# Fitting a nanobody to a helical face of a DUF1499 protein

A surface that mixes charged and greasy side chains poses a chemical problem: a binder has to cover the nonpolar parts without stripping water from charges it cannot pair. The site studied here, on a DUF1499 domain-containing protein from Bacillales, was such a surface, with leucine, isoleucine and tyrosine set among lysines, arginines and glutamates.

Target sequence: MSNQSLGVQNGKLAPCPSSPNCVSTQSEDSSKKMEPLPFKGDITDTKQKLKTILESYPRTKIQNEDGNYIHSTFKTKFLRFTDDVEFYFDEEEKVIHFRSASRVGYSDLGKNRSRMEEIQKLYYK

Starting nanobody (VHH) sequence: QLQLVESGGGLVQAGGSMRLSCAASRNDDYIFDGWHRQAPGKQRELVAKIMIDYTDYADSVKGRFTISRDNTKNTVYLQMNSLKVEDTAVYYCAARDLLTGKYYWGQGTQVTVSS

Co-folded model of the target and the binder:
């Protein structure tokens, strides 16, 4: 898939590509699947907690935000590689779906999964 | 509300070592930011930043300072080795409330490095 768009369509984030540089709560591929995060109170409180976590990482920027979606980027200090981390706040299910994917390269050496696991630990703290 | 208590500062000879501590008053819904310092007549600057699996340092302290964390004590430490006169400053611990995003600062601890 080339030129894959970011964002939410019909309650779904973009699918992960076949390359091993993406994880998603909505992937049907078990090697890419992760568990969604539960809401912490209403959507406003939930979004604020997640935004504070994201802002605590170095070289992280919230690029786009609306009522049920956040797009952030993570960059390396010297190599300037960029990973896109997206969050969809599903009010019906009361969970945060997410997708974390590298923009370039084939393998991320587990970086996207490791990052999301770290965020999950902070979120549950 | 979150309170941060720094300790461990004092007078030390150049080339010496010192460890600073910062204890938080609660164990959830905050994240440590790290250590900052302010020398006389200078602006406050970041010294060392900490997250669960990430640390970063100001260039002036790399290789000499190490930030670490003890989750059982809700405490972060700054180990300062090979101290220089220019490290003389008030050192502040900082953290953020995860629910509100507000920064909290300790009152600071003085480090004085004599030649």
């Amino acid at each position: 898939m080339s030129n894959q768009s970011l964002g939410v369509q019909n309650g779904k984030l973009a699918p992960c590509p076949s390359s091993p540089n993406c994880v998603s709560t909505q992937s049907e591929d078990s090697s890419k699947k992760m568990e969604p995060l539960p809401f912490k109170g209403d959507i406003t409180d939930t979004k604020q907690k997640l935004k504070t976590i994201l802002e605590s990482y170095p070289r992280t920027k919230i690029q786009n935000e609306d009522g049920n979606y956040i797009h952030s980027t993570f960059k390396t200090k010297f190599l300037r590689f960029t990973d896109d981390v997206e969050f969809y706040f599903d009010e019906e299910e009361k969970v945060i779906h997410f997708r974390s994917a590298s923009r370039v390269g084939y393998s991320d050496l587990g970086k996207n999964r490791s990052r999301m696991e770290e965020i999950q630990k902070l979120y549950y703290k | 509300q979150l309170q941060l208590v720094e300790s461990g500062g004092g007078l030390v000879q150049a080339g010496g070592s010192m460890r600073l501590s910062c204890a938080a008053s609660r164990n959830d819904d905050y994240i440590f930011d790290g250590w900052h310092r302010q020398a006389p007549g200078k602006q406050r600057e970041l010294v060392a930043k900490i997250m669960i699996d990430y640390t970063d340092y100001a260039d002036s302290v790399k290789g000499r300072f190490t930030i670490s964390r003890d989750n059982t004590k809700n405490t972060v430490y700054l180990q300062m080795n090979s101290l220089k006169v220019e490290d003389t400053a008030v050192y502040y611990c900082a953290a953020r409330d995860l629910l509100t995003g507000k920064y909290y600062w300790g009152q600071g601890t003085q480090v004085t490095v004599s030649s």

All structures and binding effects were predicted rather than measured, and could be mistaken. Residues were numbered sequentially along each chain, without an antibody numbering scheme. Each design was made by mutating the parent sequence, the best binder up to that point, and was compared with it.

## M51A

Binder M51, in CDR2, lay against target S56, Y57 and L122, and this mutation cut it back to a methyl group. The binder with M51A was predicted to underperform the parent sequence. It could not be placed reliably on the target, so its contacts were unknown. In this background, the methionine may have supplied packing that was needed.

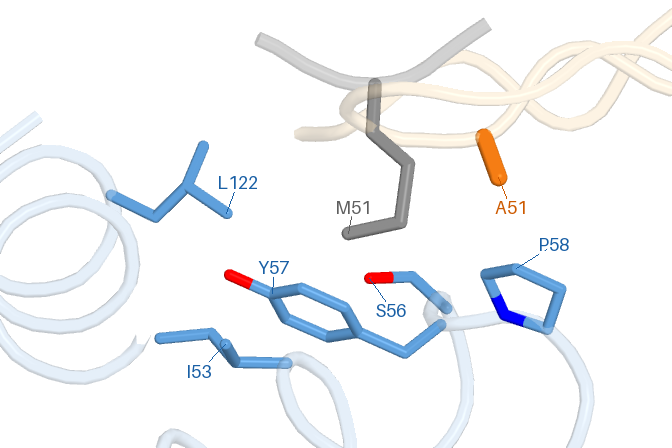
M51A, with the old side chain in gray, the new one in orange, and target I53, S56, Y57, P58 and L122 in blue. The close-ups each come from a single predicted structure, whose polar contacts are dashed; the text goes by what most predictions agree on, which may be fewer bonds.

## R96S

Binder R96, in CDR3, rested on target T52 and formed a salt bridge with target E55. With R96S, the predicted affinity for the target fell. No dependable bound structure emerged. Serine is short and uncharged, so loss of the salt bridge was a likely cause.

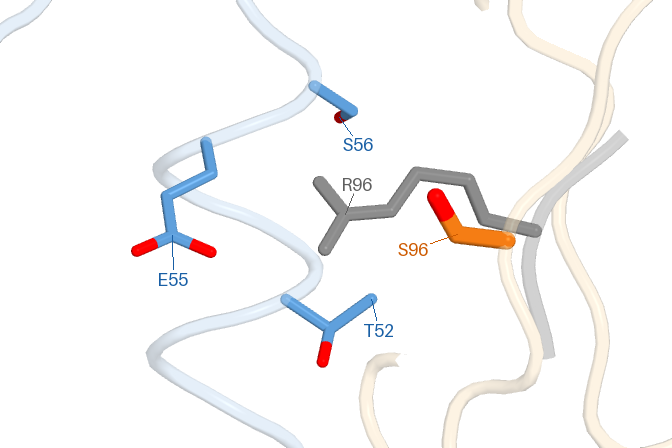
R96S beside target T52, E55 and S56.

## I52Q and D53Y

In CDR2, binder I52 touched target K121 and L122, while binder D53 made a backbone hydrogen bond to target E118 despite their like charges. Modelled engagement of the target by the I52Q/D53Y variant waned, and its position on the target was uncertain. Any relief of charge repulsion may have been outweighed by a polar residue at 52 or a bulky one at 53, but the effects could not be separated.

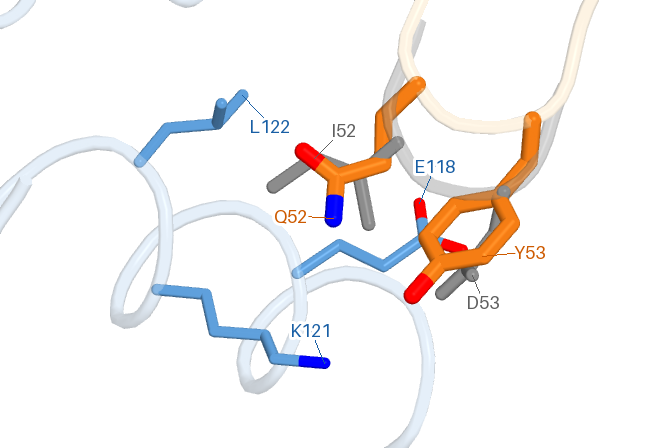
I52Q and D53Y with target E118, K121 and L122.

## M51Y

An aromatic ring replaced the flexible binder M51, which contacted target S56, Y57 and L122. When this design was compared with the parent sequence, its predicted binding was judged worse. It gave no trustworthy complex, possibly because a rigid phenol could not fit where methionine had. The starting nanobody remained the parent sequence.

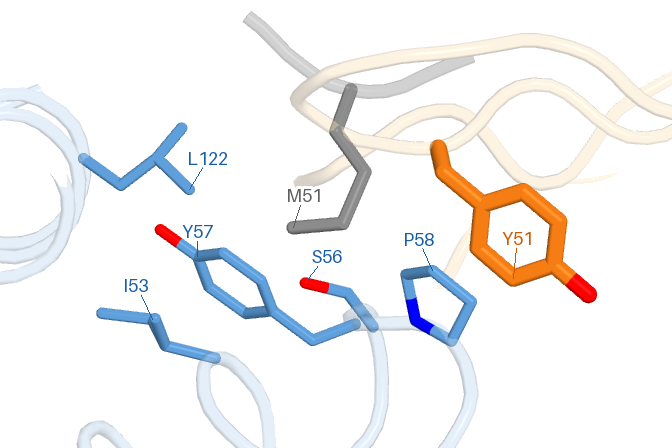
M51Y among target I53, S56, Y57, P58 and L122.

## L98I

Binder L98, in CDR3, leaned on target K49 and T52 and made a backbone hydrogen bond to T52. All told, the L98I variant was predicted to bind the target far more strongly, and it became the parent sequence.

I98 kept the contact with target K49 and met I53 in place of T52. Elsewhere, binder I31 moved from target L122 to I53, and the binder's own K49 gained contact with target P58 and a hydrogen bond to the backbone of target S56. The salt bridge from binder D29 to target K49 was lost. Isoleucine branches closer to the backbone than leucine, and that difference in shape seemed to reseat the binder around the nonpolar target I53.

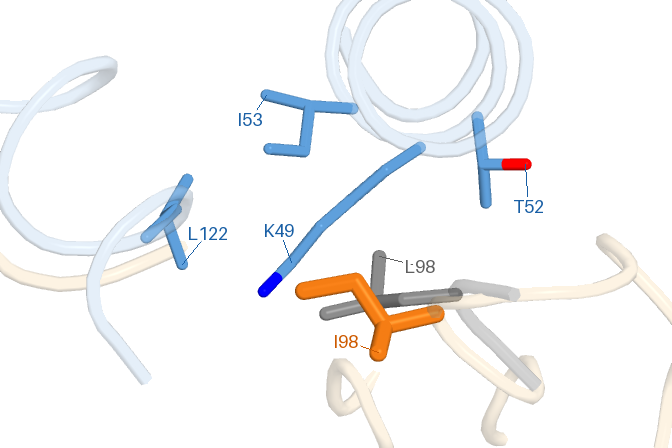
L98I with target K49, T52, I53 and L122.

## I52F

Binder I52 now sat against target E118, K121 and L122, with a backbone hydrogen bond to E118. The binder with I52F was predicted to outbind the parent sequence, and the mutation was carried forward.

F52 contacted target Y57, E118 and L122, suggesting that a flat, nonpolar ring suited the space between them. Its neighbors also shifted. The hydrogen bond from binder K49 moved from the backbone of target S56 to that of E55. Target R59 gained a backbone hydrogen bond with binder T55 and contact with binder D56, but lost its hydrogen bond with binder Y54. Binder D53 lost its backbone bond to target E118.

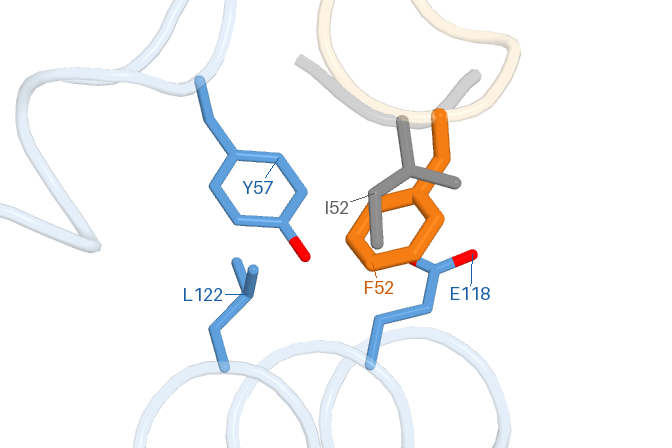
I52F with target Y57, E118 and L122, the old binder laid onto the new pose.

## K49N and M51F

Binder K49, in CDR2, hydrogen-bonded to the backbone of target E55 and lay along S56 and P58. Binder M51 still touched target S56, Y57 and L122. With K49N and M51F, computed affinity fell sharply, and no clear binding mode was found. Asparagine may have been too short to reach the target backbone, or phenylalanine may have crowded position 51, as suspected for tyrosine.

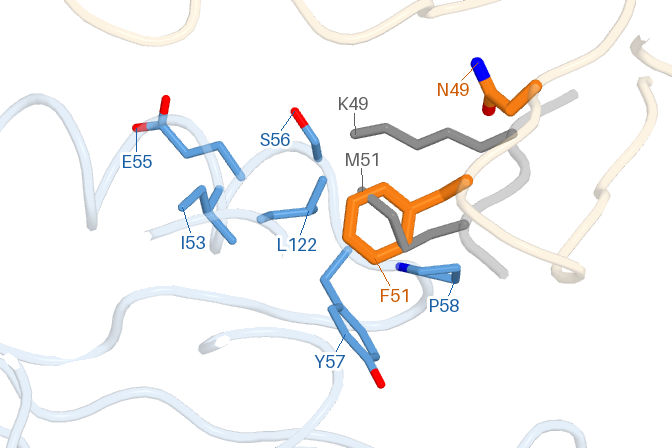
K49N and M51F with target I53, E55, S56, Y57, P58 and L122.

## F52M and G101S

Binder F52 was nestled against target Y57, E118 and L122, whereas binder G101, in CDR3, only grazed target Q48 and T52. Predicted engagement by the F52M/G101S variant waned greatly. The complex was too uncertain to interpret, and this design alone could not distinguish the cost of losing the ring from that of replacing the glycine.

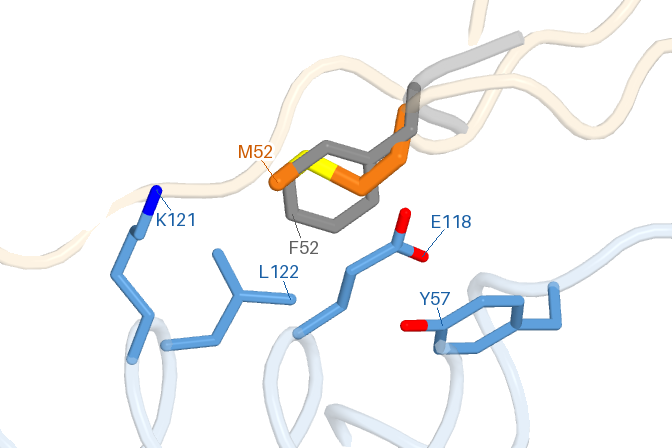
F52M with target Y57, E118, K121 and L122.

## D97T and G101S

Both CDR3 residues lay at the edge of the interface, binder D97 brushing target T52 and binder G101 brushing target Q48 and T52. Set against the parent sequence, the D97T/G101S variant was judged far worse in predicted binding. It had no reliable placement, and such faint original contacts did not explain the loss. One or both residues may have supported the shape of the loop.

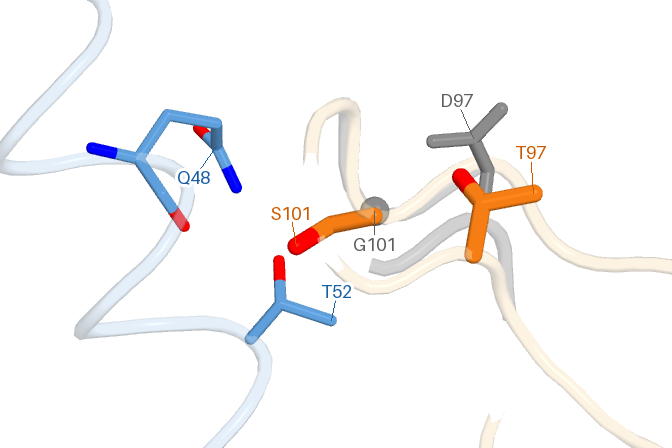
D97T and G101S near target Q48 and T52, the variant laid onto the parent's pose.

## Y30F and I98E

Binder Y30, in CDR1, made a backbone hydrogen bond to target K125, and binder I98 by now touched target K49, I53 and L122. Overall, the Y30F/I98E variant was expected to bind far more weakly. Its bound arrangement remained unresolved. The mutations were not isolated, but I98E was the likelier cause, since it would put a carboxylate against two nonpolar side chains, whereas Y30F only removed a hydroxyl.

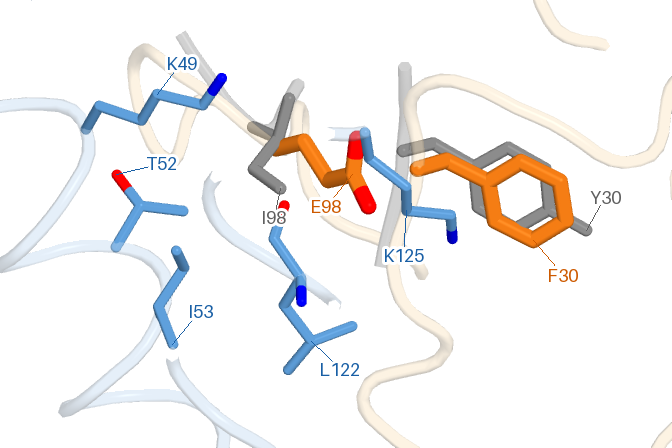
Y30F and I98E with target K49, T52, I53, L122 and K125, the variant laid onto the parent's pose.

## Y30W

A larger ring replaced binder Y30, whose link to the target was its backbone hydrogen bond to K125. The binder with Y30W roughly matched the parent sequence in predicted binding and was not adopted. W30 kept the same bond, probably because a main-chain contact depends little on which aromatic side chain is attached.

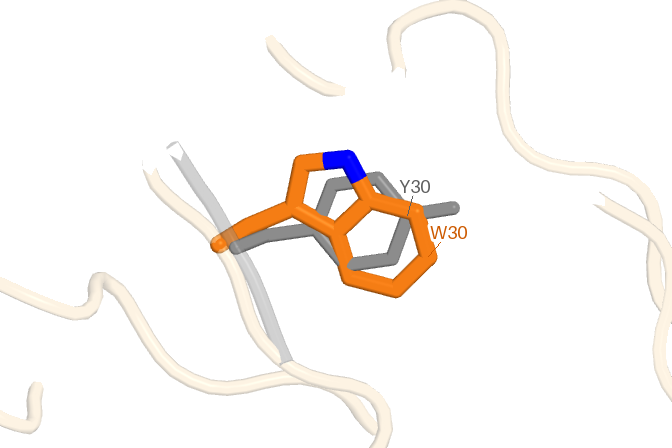
Y30W, with no target residue close enough to be drawn.

## F52Y

This mutation added a hydroxyl to binder F52, the ring adjoining target Y57, E118 and L122. With F52Y, predicted affinity fell steeply. No well-defined complex was obtained. The tip of the ring may have had no spare room, or the hydroxyl may have been shielded from water without finding a hydrogen-bond partner.

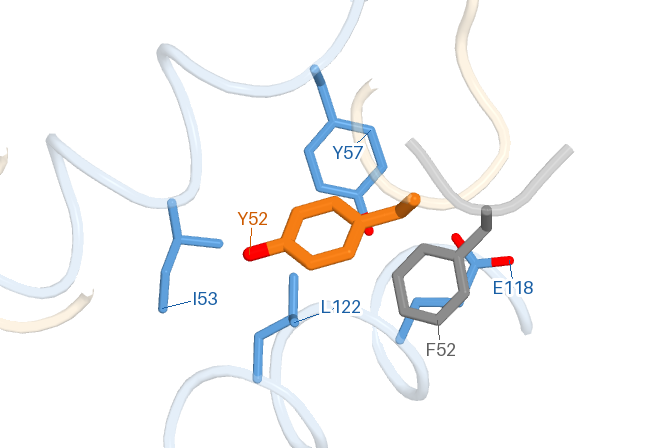
F52Y with target I53, Y57, E118 and L122, the variant laid onto the parent's pose.

## M51A and L99S

Binder M51 contacted target S56, Y57 and L122, and binder L99, in CDR3, lay against target K49. Modelled engagement by the M51A/L99S variant intensified, and it became the parent sequence.

A51 touched only target Y57, S99 skimmed target D45, Q48 and K49, and binder I31 lost contact with target I53. These reduced contacts did not explain the gain. M51A had been unfavorable in the starting nanobody, so either the background or the accompanying mutation mattered. Binder F52 and I98 may have taken over the methionine's packing, or serine may have better suited the polar rim of the site. Neither mutation could be credited alone.

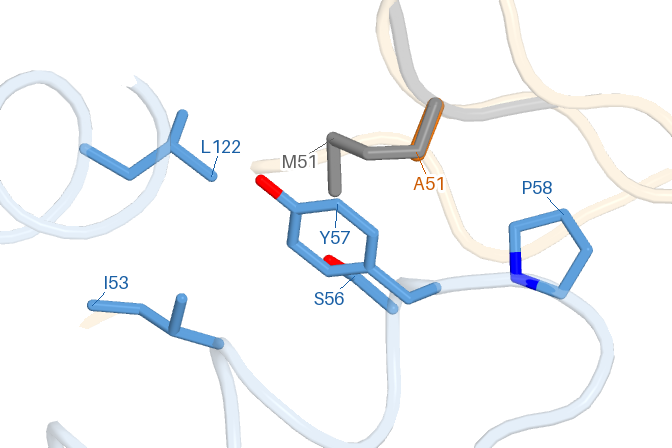
M51A with target I53, S56, Y57, P58 and L122.

## F52M

Binder F52, still against target Y57, E118 and L122, was changed to methionine, this time with no second mutation. Compared with the parent sequence, its predicted binding was judged far worse. M52 retained contact only with target E118, and binder Y54 lost both its packing and its hydrogen bond with that glutamate. A flexible nonpolar chain apparently could not stand in for the ring, which may also have helped position Y54.

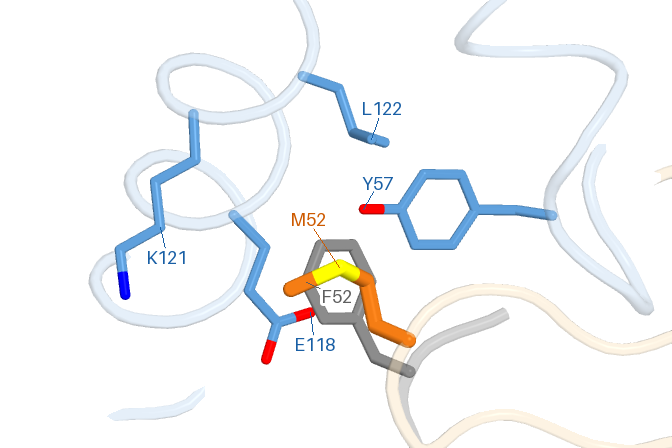
F52M beside target Y57, E118, K121 and L122.

## G101N

Binder G101 made only glancing contact with target Q48 and T52. All told, the G101N variant was predicted to bind far more weakly. No credible bound structure was available to show why. Both designs containing G101S had also fared badly, which suggested that CDR3 needed either glycine's backbone freedom or the absence of a side chain here.

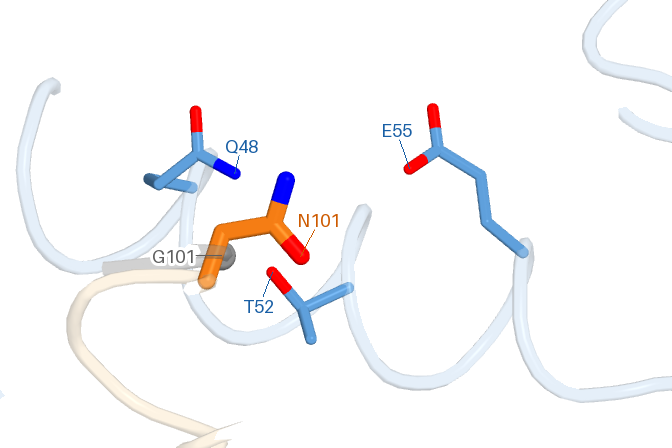
G101N near target Q48, T52 and E55.

## A51L

Binder A51 touched target Y57 alone, and leucine restored nonpolar bulk to the position. The binder with A51L was predicted to roughly match the parent sequence, which was kept. L51 reached target S56, Y57 and L122, and binder G101 gained a backbone hydrogen bond to target T52, but binder D56 lost its salt bridge with target R59. The gains and the loss may have cancelled.

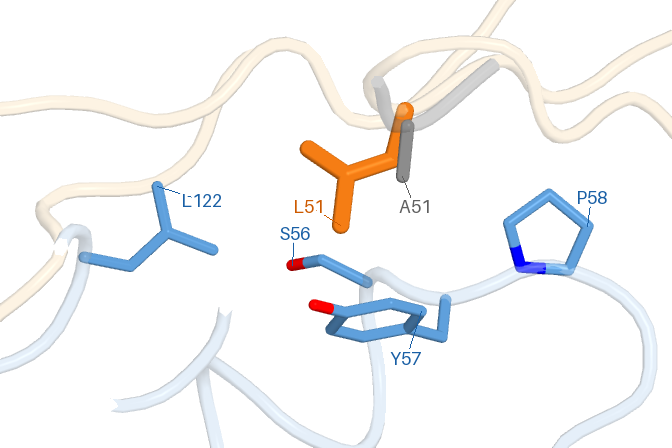
A51L with target S56, Y57, P58 and L122.

## The resulting design

The best design carried M51A, I52F, L98I and L99S. It was predicted to bind far better than the starting nanobody, and its interface was modelled with confidence.

Final sequence: QLQLVESGGGLVQAGGSMRLSCAASRNDDYIFDGWHRQAPGKQRELVAKIAFDYTDYADSVKGRFTISRDNTKNTVYLQMNSLKVEDTAVYYCAARDISTGKYYWGQGTQVTVSS

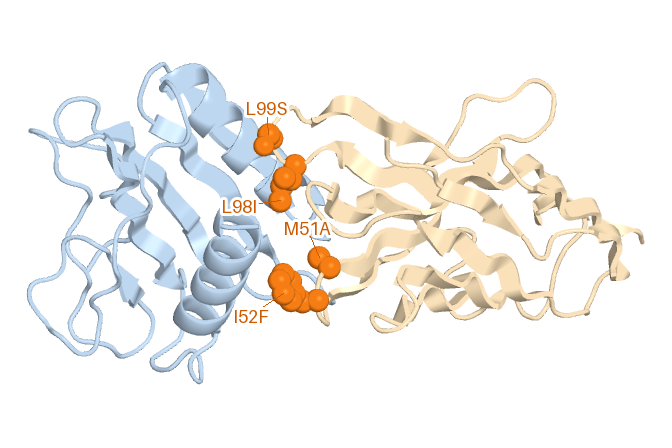
The whole final complex, with the target in pale blue, the binder in pale orange and the side chains that differ from the start as orange spheres.

## What this target wanted from a binder

The predictions favored closely fitted nonpolar side chains at two binder positions: phenylalanine at 52, against target Y57, E118 and L122, and isoleucine at 98, against target K49, I53 and L122. Shape appeared to matter as well as greasiness, since isoleucine, methionine and tyrosine at 52, and leucine at 98, all fared worse.

Around these, the predictions favored arginine at binder 96, paired with target E55. The final model also linked binder K49 to the backbone of target E55, binder Y54 to target E118, and binder T55 and D56 to target R59. In CDR1, binder N27 and Y30 made backbone hydrogen bonds to target K125, and binder I31 covered target S56 and L122. Most of these supporting residues were not tested singly.

With F52, I98 and S99 in place, binder position 51 accepted alanine or leucine about equally, and position 30 had earlier tolerated tryptophan. The predictions argued against an aromatic ring at 51 and against replacing G101, despite its slight contact with the target. On the weaker evidence of paired mutations, they also disfavored glutamine at 52 and a negative charge at 98.